# Fitting a minibinder to a phage gp6-like connector protein

A protein surface that mixes prolines, small aliphatic residues and arginines poses an awkward chemical problem. A binder has to cover the nonpolar groups without leaving nearby charges and backbone amides cut off from water and short of partners. The target here, a phage gp6-like head-tail connector protein from Methylobacteriaceae, presents such a surface, built mostly from helices and loops.

Target sequence: MSPIVVTPPAPIVTLAQAKRHLRVEHDDDNGYISDLVEVATAWLDGPDGWLGRALGEQVLEIVFPAVLAPGDRVYPCPPFRAVESETPSADGQSITVRYRAGYPETGTGSDARSTVPAPIRHAILLMVGHFYTNRLPVTPAGGMSELPLGVDALLSPYRGWG

Starting minibinder, 82 residues: SDEITEEEEKEAEKVLKEHGITEYIVEKDEDFPGRIYYYTSPDISADDRKFLLNWYNKKDGKIHIRLVDADGKIIDEKIIDR

Backbone model:
Amino acid sequence: MSPIVVTPPAPIVTLAQAKRHLRVEHDDDNGYISDLVEVATAWLDGPDGWLGRALGEQVLEIVFPAVLAPGDRVYPCPPFRAVESETPSADGQSITVRYRAGYPETGTGSDARSTVPAPIRHAILLMVGHFYTNRLPVTPAGGMSELPLGVDALLSPYRGWG
Amino acid sequence: SDEITEEEEKEAEKVLKEHGITEYIVEKDEDFPGRIYYYTSPDISADDRKFLLNWYNKKDGKIHIRLVDADGKIIDEKIIDR
């Protein structure tokens, strides 16, 4: 069973952080760099992401058979935080669960900061750097999508079982 | 247990010391206790940043210690039997 996203994920890497990583001091590419951050983040985050994890805190929705005991429910895209709602189907044969997953921000307002682990945040920056330096499409090599080698070095510990 | 032991933490710190890395932030993820990350301050030059990943690998049942530079290049690796 694959969940769907019902509340989009919290941001992870800011434009300022990306520009610092790229050593870009001008504003001419701000829109482009922001788009690269969004693309790089989307490659990793959520049910369609490479990690199979929720990174930015988000709300996911999944349907369970009503006969499945609550203790046997498996919530994809760790880390799981809390159930938000449960809605039985009209025929009583299924239950739709909305749950919160991922890493919350800390702080408030303009001081809000991502709590996604530093290696993951840096992997996003590496992907942005790769795309920005090469000015290549996101799926080079005829539509195949490959992560840069340094991304795997940082992220393989997160792809473990469990 | 997936948790990284104190001895395994000391092995990671030894690798950092061997590479001259004496100032770093330690990040323990409460959601994934089998992993500890060590990284140089985000306030330093992007080229000088280093990341050390210390984790229990469920696929081989061993502790992995991997030091990665700012470009994502692996500059040291150590594998420890439990």

All structures and changes in binding described below are computed, and none has been measured. Each mutant is made from the current lead, the best design up to that point, and is compared with it.

## 1. L53R

With L53R, the design ranks far worse than the start. Leu53, on the binder's third strand, lies against target Pro119, Leu154 and Pro157, whereas the arginine mutant cannot be placed on the target with confidence. The likely difficulty is that a long, charged side chain has no partner in this nonpolar patch to compensate it for losing water. Leucine stays.

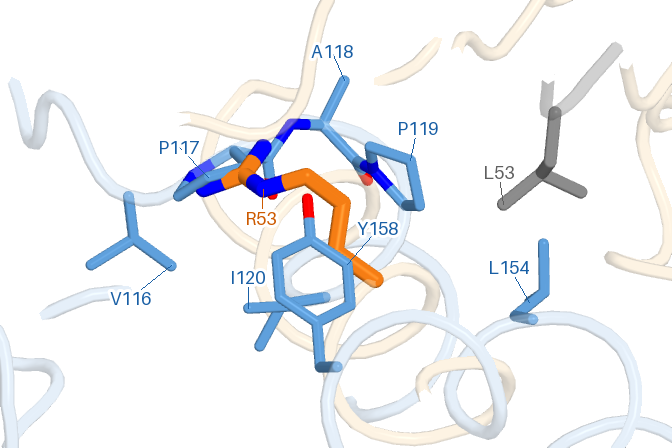
L53R is overlaid on the earlier design's pose, with the old side chain gray, the new one orange, and target residues including Pro119, Leu154 and Tyr158 blue. Throughout, dashed lines are the polar contacts of just the one model drawn; the text counts only contacts that most of the models share.

## 2. R49V

Predicted affinity rises with R49V, and this mutant becomes the current lead. The binder's loop arginine has no lasting contact with the target, and valine only grazes target His122. More happens elsewhere: binder Asp29 and Asp43 gain salt bridges to target Arg53 and Arg20, respectively, and binder Ile44 meets target Arg121. Binder Arg35 is no longer near the like charge of target Arg53, though binder Lys58 leaves target Trp161. The benefit may therefore be indirect, arising from an altered loop or from less positive charge near an arginine-rich surface.

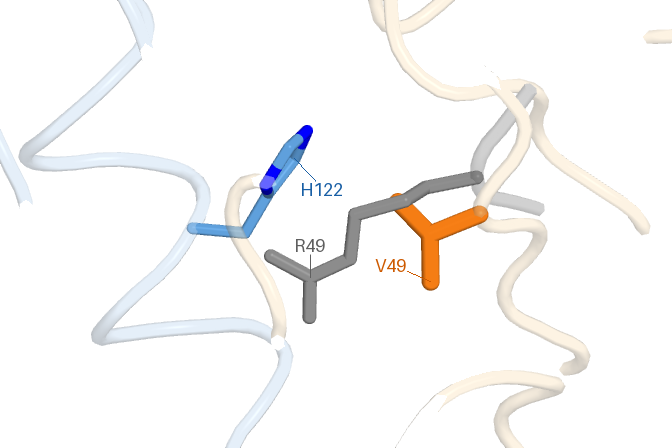
R49V is shown beside target His122.

## 3. D47A

D47A leaves predicted binding about the same. The binder's loop aspartate forms a salt bridge with target Arg23, which alanine scarcely reaches. An ion pair open to water often gains little over the separately hydrated charges, which may be why this one is dispensable. The current lead keeps Asp47.

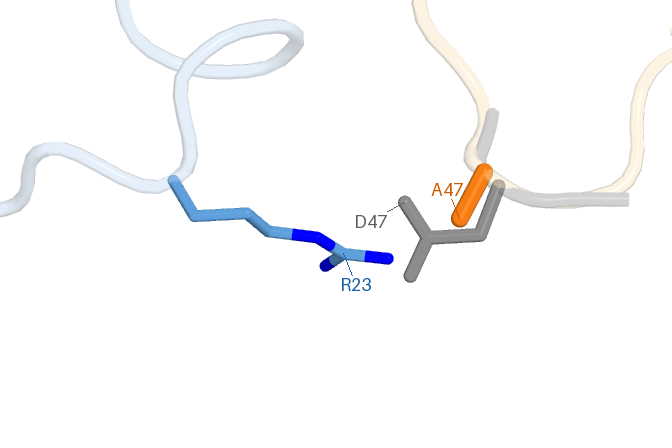
D47A is shown with target Arg23.

## 4. L53P

The calculation strongly disfavors L53P, and it is not kept. Proline still touches target Pro157 but gives up leucine's contacts with Pro119 and Leu154, and the salt bridge from binder Asp43 to target Arg20 also disappears. Proline lacks an amide hydrogen and may distort the strand as well. Together with L53R, this suggests that the position needs a nonpolar side chain with enough reach to span the patch.

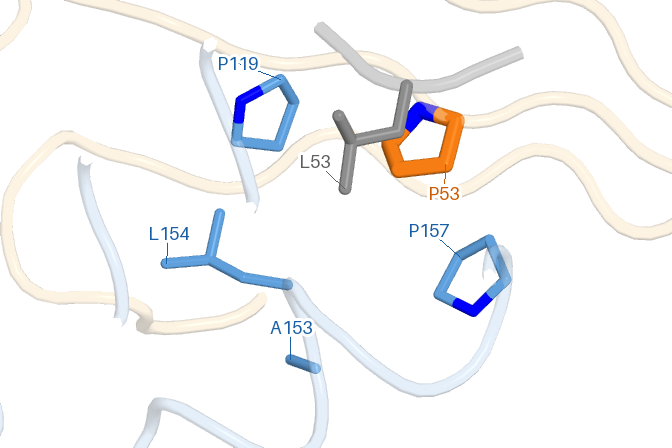
L53P is shown among target Pro119, Ala153, Leu154 and Pro157.

## 5. F51N

The modelled interaction gets much weaker with F51N. In the current lead, this third-strand phenylalanine covers target Ala118, Pro119, His122 and Leu154, of which asparagine reaches only Leu154. Binder Asp29 also loses its hold on target Tyr103, and binder Asp31 its salt bridge to target Arg81. A small polar amide is probably a poor substitute for a broad hydrophobic ring, and Phe51 is retained.

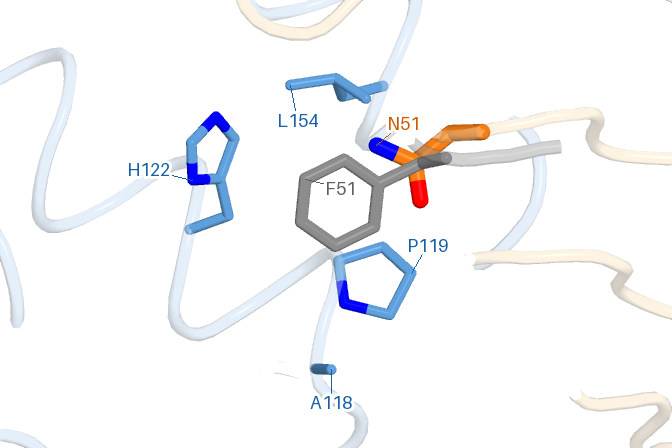
F51N is shown with target Ala118, Pro119, His122 and Leu154.

## 6. Y37N

The Y37N mutant is predicted to bind better and becomes the current lead, now R49V/Y37N. Before the replacement, this second-strand tyrosine rests on target Pro117, Pro119 and Tyr158. Asparagine keeps the Pro119 contact and hydrogen-bonds to Tyr158, a bond that tyrosine makes in the starting design but not after R49V.

Binder Glu27 also settles against target Pro117, and binder Val68 against target Ala153, although the charge pairing around target Arg53 becomes less favorable. A compact polar residue may satisfy the target's tyrosine while giving its neighbors room to approach.

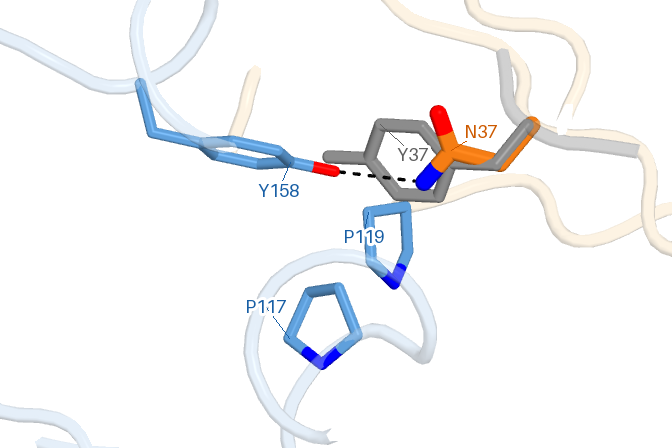
Y37N is shown near target Pro117, Pro119 and Tyr158.

## 7. A70Q

The ranking hardly moves with A70Q. This binder loop residue hydrogen-bonds to target His122 through its backbone, and glutamine preserves the bond without adding a contact. A main-chain interaction can survive a change of side chain, which probably explains the tolerance. Alanine stays.

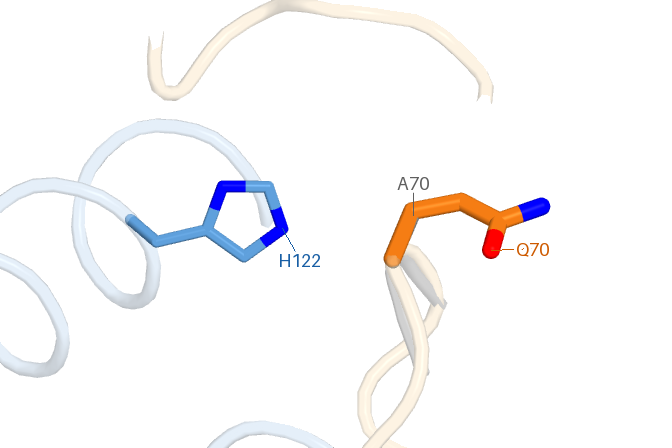
A70Q is shown next to target His122.

## 8. V49L

Predicted affinity falls sharply with V49L. Valine makes only glancing contact with target His122, yet the leucine mutant yields no reliable bound arrangement. The contacts do not explain so large an effect. Valine branches nearer the backbone than leucine does and might support a different loop shape. It remains in the current lead.

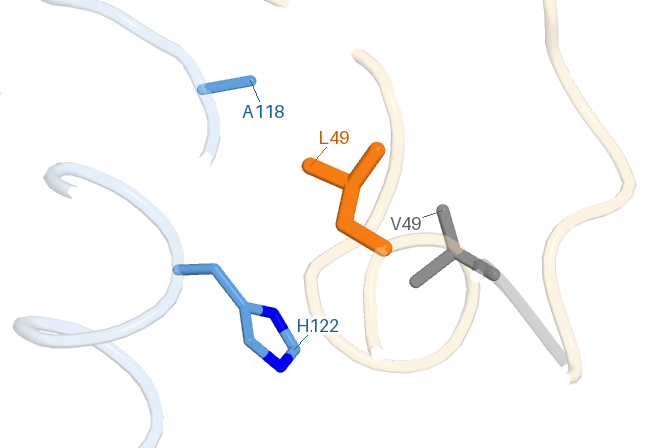
V49L is shown with target Ala118 and His122.

## 9. S45D

S45D is neither favored nor disfavored by the calculation, and is not carried forward. The binder's loop serine touches target His21, while aspartate instead lies against target Arg20 and forms a salt bridge with it. Binder Asp43 loses its own bridge to that arginine, so the replacement appears simply to trade one ion pair for another.

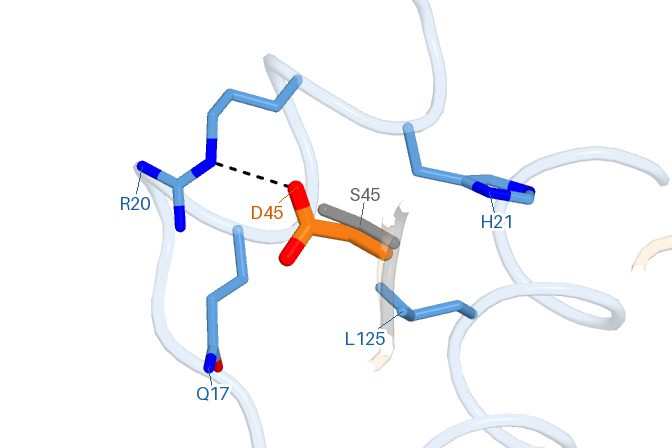
S45D is shown among target Gln17, Arg20, His21 and Leu125.

## 10. V49Y

V49Y ranks worse, so valine is kept. Tyrosine brushes target Ala118 in place of His122, gaining little contact for its bulk. Elsewhere, binder Arg35 gains packing with target Pro157, and binder Val68 loses it with target Ala153. Valine outranks arginine, leucine and tyrosine here, consistent with a preference for a compact residue. Size cannot be the whole explanation, however, because tyrosine costs less than the smaller leucine.

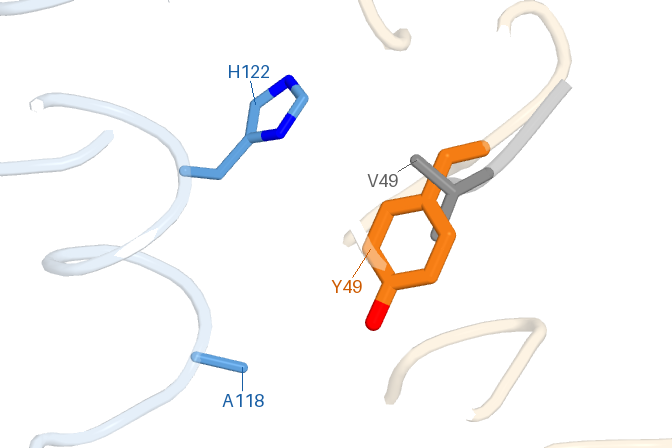
V49Y is shown beside target Ala118 and His122.

## 11. D43E

Predicted affinity holds roughly steady with D43E. Either acid in this binder loop forms a salt bridge with target Arg20, and the longer glutamate also lies along the arginine without apparent benefit. Flexible side chains can presumably absorb the extra methylene group. Asp43 stays.

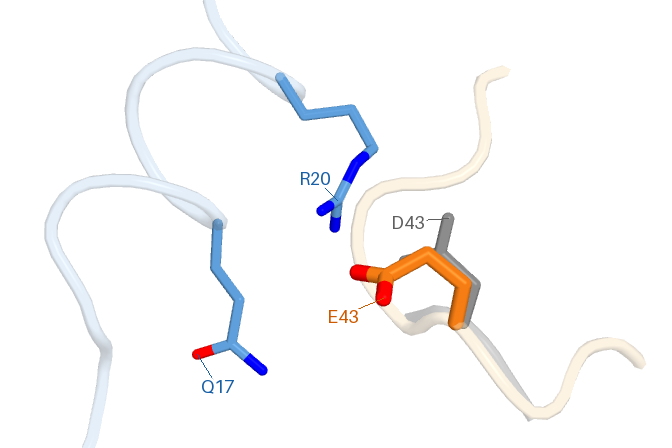
D43E is shown with target Gln17 and Arg20.

## 12. E27M

E27M weakens the modelled interaction and is set aside. Glu27, on the binder's second strand, rests against target Pro117 and hydrogen-bonds to the backbone of target Ala118. Methionine makes no persistent contact. Ala118 lies at the start of a helix, where free backbone amides suit a carboxylate, and a thioether is unlikely to serve the same role.

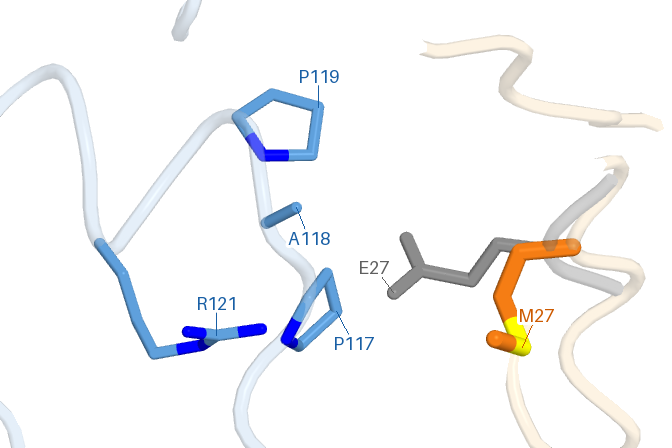
E27M is shown near target Pro117, Ala118, Pro119 and Arg121.

## 13. D29P

The D29P mutant ranks about level with the current lead. The binder's loop aspartate touches and hydrogen-bonds to target Tyr103, whereas proline meets target Pro117. Other contacts appear: binder Glu30 pairs with target Arg81, the backbone of binder Asp31 bonds to target Arg53, and binder Lys59 reaches target Trp161. These gains plausibly offset the loss at Tyr103. Asp29 is retained.

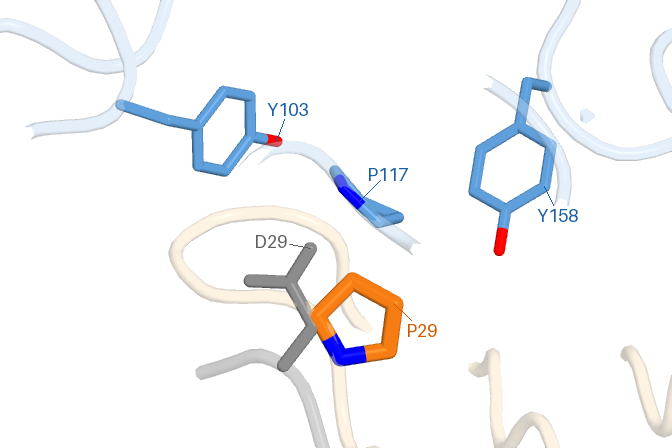
D29P is shown with target Tyr103, Pro117 and Tyr158.

## 14. E27I

With E27I, the design is predicted to bind far worse. Like methionine, isoleucine loses both the contact with target Pro117 and the bond to the Ala118 backbone. Binder Tyr39 now bonds to that backbone, but binder Asp29, Asn37 and Ser45 lose packing against target Tyr103, Pro119 and His21, respectively. Both replacements point to a need for glutamate's carboxylate, and isoleucine's branching may disturb the fit further. Glu27 stays.

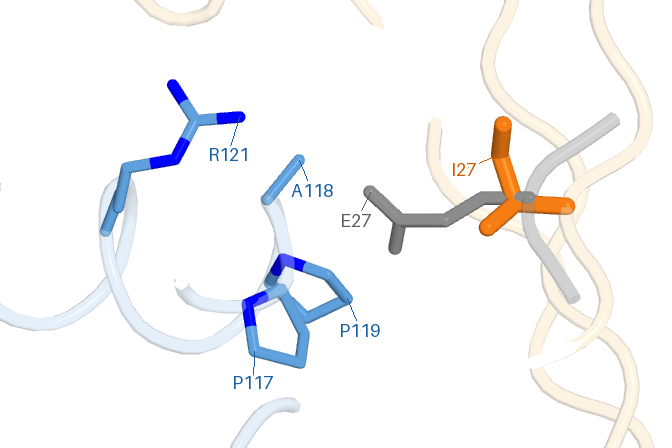
E27I is shown among target Pro117, Ala118, Pro119 and Arg121.

## 15. R66P

R66P brings a large fall in predicted affinity and is discarded. From the binder's fourth strand, arginine lies against target Ala153 and hydrogen-bonds to its backbone and to target Ser156. Proline keeps the packing but cannot donate hydrogen bonds, and the binder's salt bridges to target Arg20 and Arg81 vanish too. Lost bonds and a distorted strand are both plausible causes, which this mutant cannot separate.

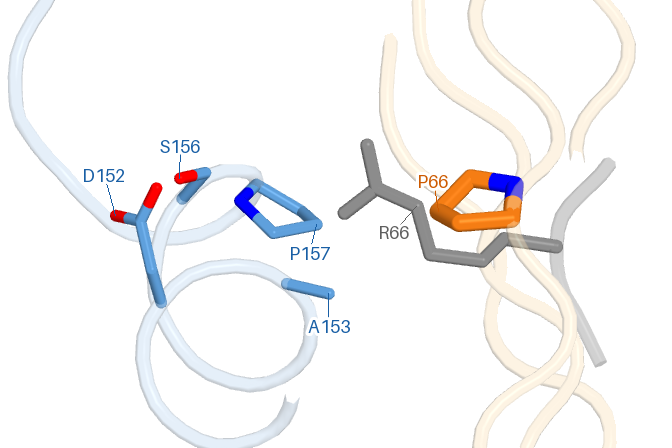
R66P is shown with target Asp152, Ala153, Ser156 and Pro157.

## 16. W55Y

W55Y is heavily disfavored by the calculation. Trp55, on the binder's third strand, sits against target Pro157, and with tyrosine the placement of the binder becomes uncertain. Proline rings associate well with aromatic faces, and the larger indole may provide coverage that a phenol cannot, though there is no dependable structure to confirm this. Tryptophan is kept.

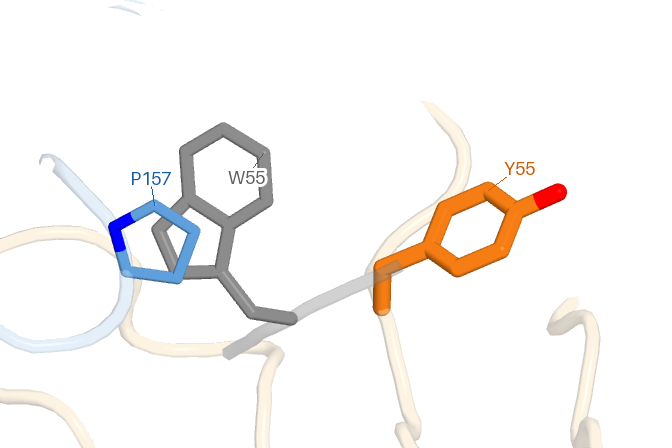
W55Y is shown beside target Pro157.

## 17. N37L

The modelled interaction gets weaker with N37L, so asparagine remains. Leucine preserves contact with target Pro119 but cannot hydrogen-bond to target Tyr158. Binder Glu27 also loses its interactions with target Pro117 and Ala118, and new packing between binder Leu53 and target Tyr158 does not make up the difference. Since leucine and asparagine have similar shapes, polarity seems to matter here as well as compactness.

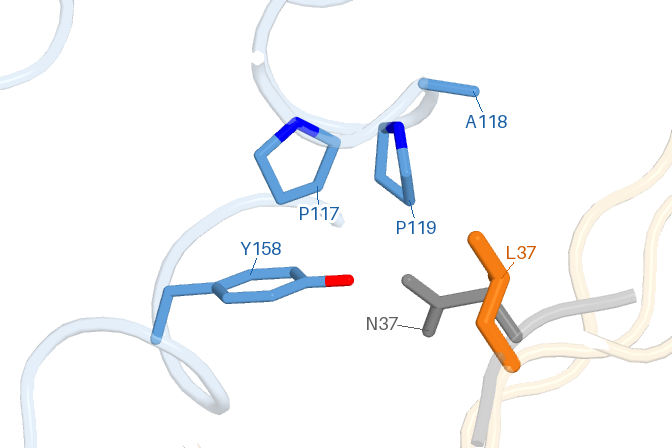
N37L is shown with target Pro117, Ala118, Pro119 and Tyr158.

## 18. D31Y

D31Y ranks better and is carried forward. The binder's loop aspartate touches target Pro79 and forms a salt bridge with target Arg81. Tyrosine gives up the bridge but spreads across target Pro79, Arg81, Tyr103 and Pro104. Binder Arg35 also moves clear of target Arg53, while losing contact with target Tyr158. An aromatic ring suits prolines and the flat face of arginine, and this broader packing probably outweighs the ion pair.

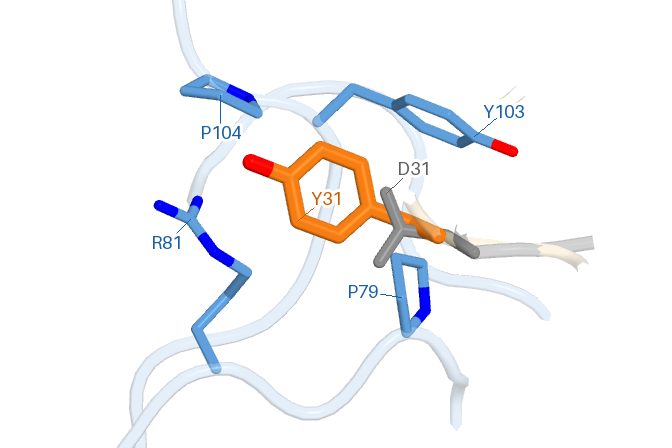
D31Y is shown among target Pro79, Arg81, Tyr103 and Pro104.

## The resulting design

The best design of the series is R49V/Y37N/D31Y. It ranks far better than the start, and its interface is predicted with confidence.

Final sequence: SDEITEEEEKEAEKVLKEHGITEYIVEKDEYFPGRINYYTSPDISADDVKFLLNWYNKKDGKIHIRLVDADGKIIDEKIIDR

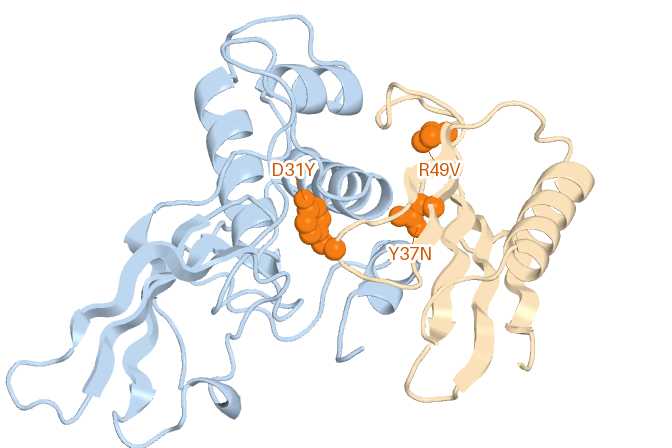
The whole final complex is shown with the target pale blue, the binder pale orange, and the side chains that differ from the start as orange spheres.

## What this target wants from a binder

The predictions favor a strand of substantial hydrophobic side chains, binder Phe51, Leu53 and Trp55, laid over target Pro119, Leu154 and Pro157. Around this core they favor well-placed hydrogen bonds: binder Glu27 to the backbone of target Ala118, a compact Asn37 to target Tyr158, and probably Arg66 to target Ala153 and Ser156. In the binder's loops, they prefer tyrosine at position 31, against the target patch around Pro79 and Tyr103, and valine at position 49, despite its slight direct contact.

The calculation disfavors charged or smaller residues in the hydrophobic core, proline at strand positions 53 and 66, aliphatic replacements for Glu27 or Asn37, and the larger residues tried at position 49. It is largely indifferent to the replacements tried at binder loop positions 29, 43, 45, 47 and 70, where making, moving or removing a salt bridge does little to predicted affinity.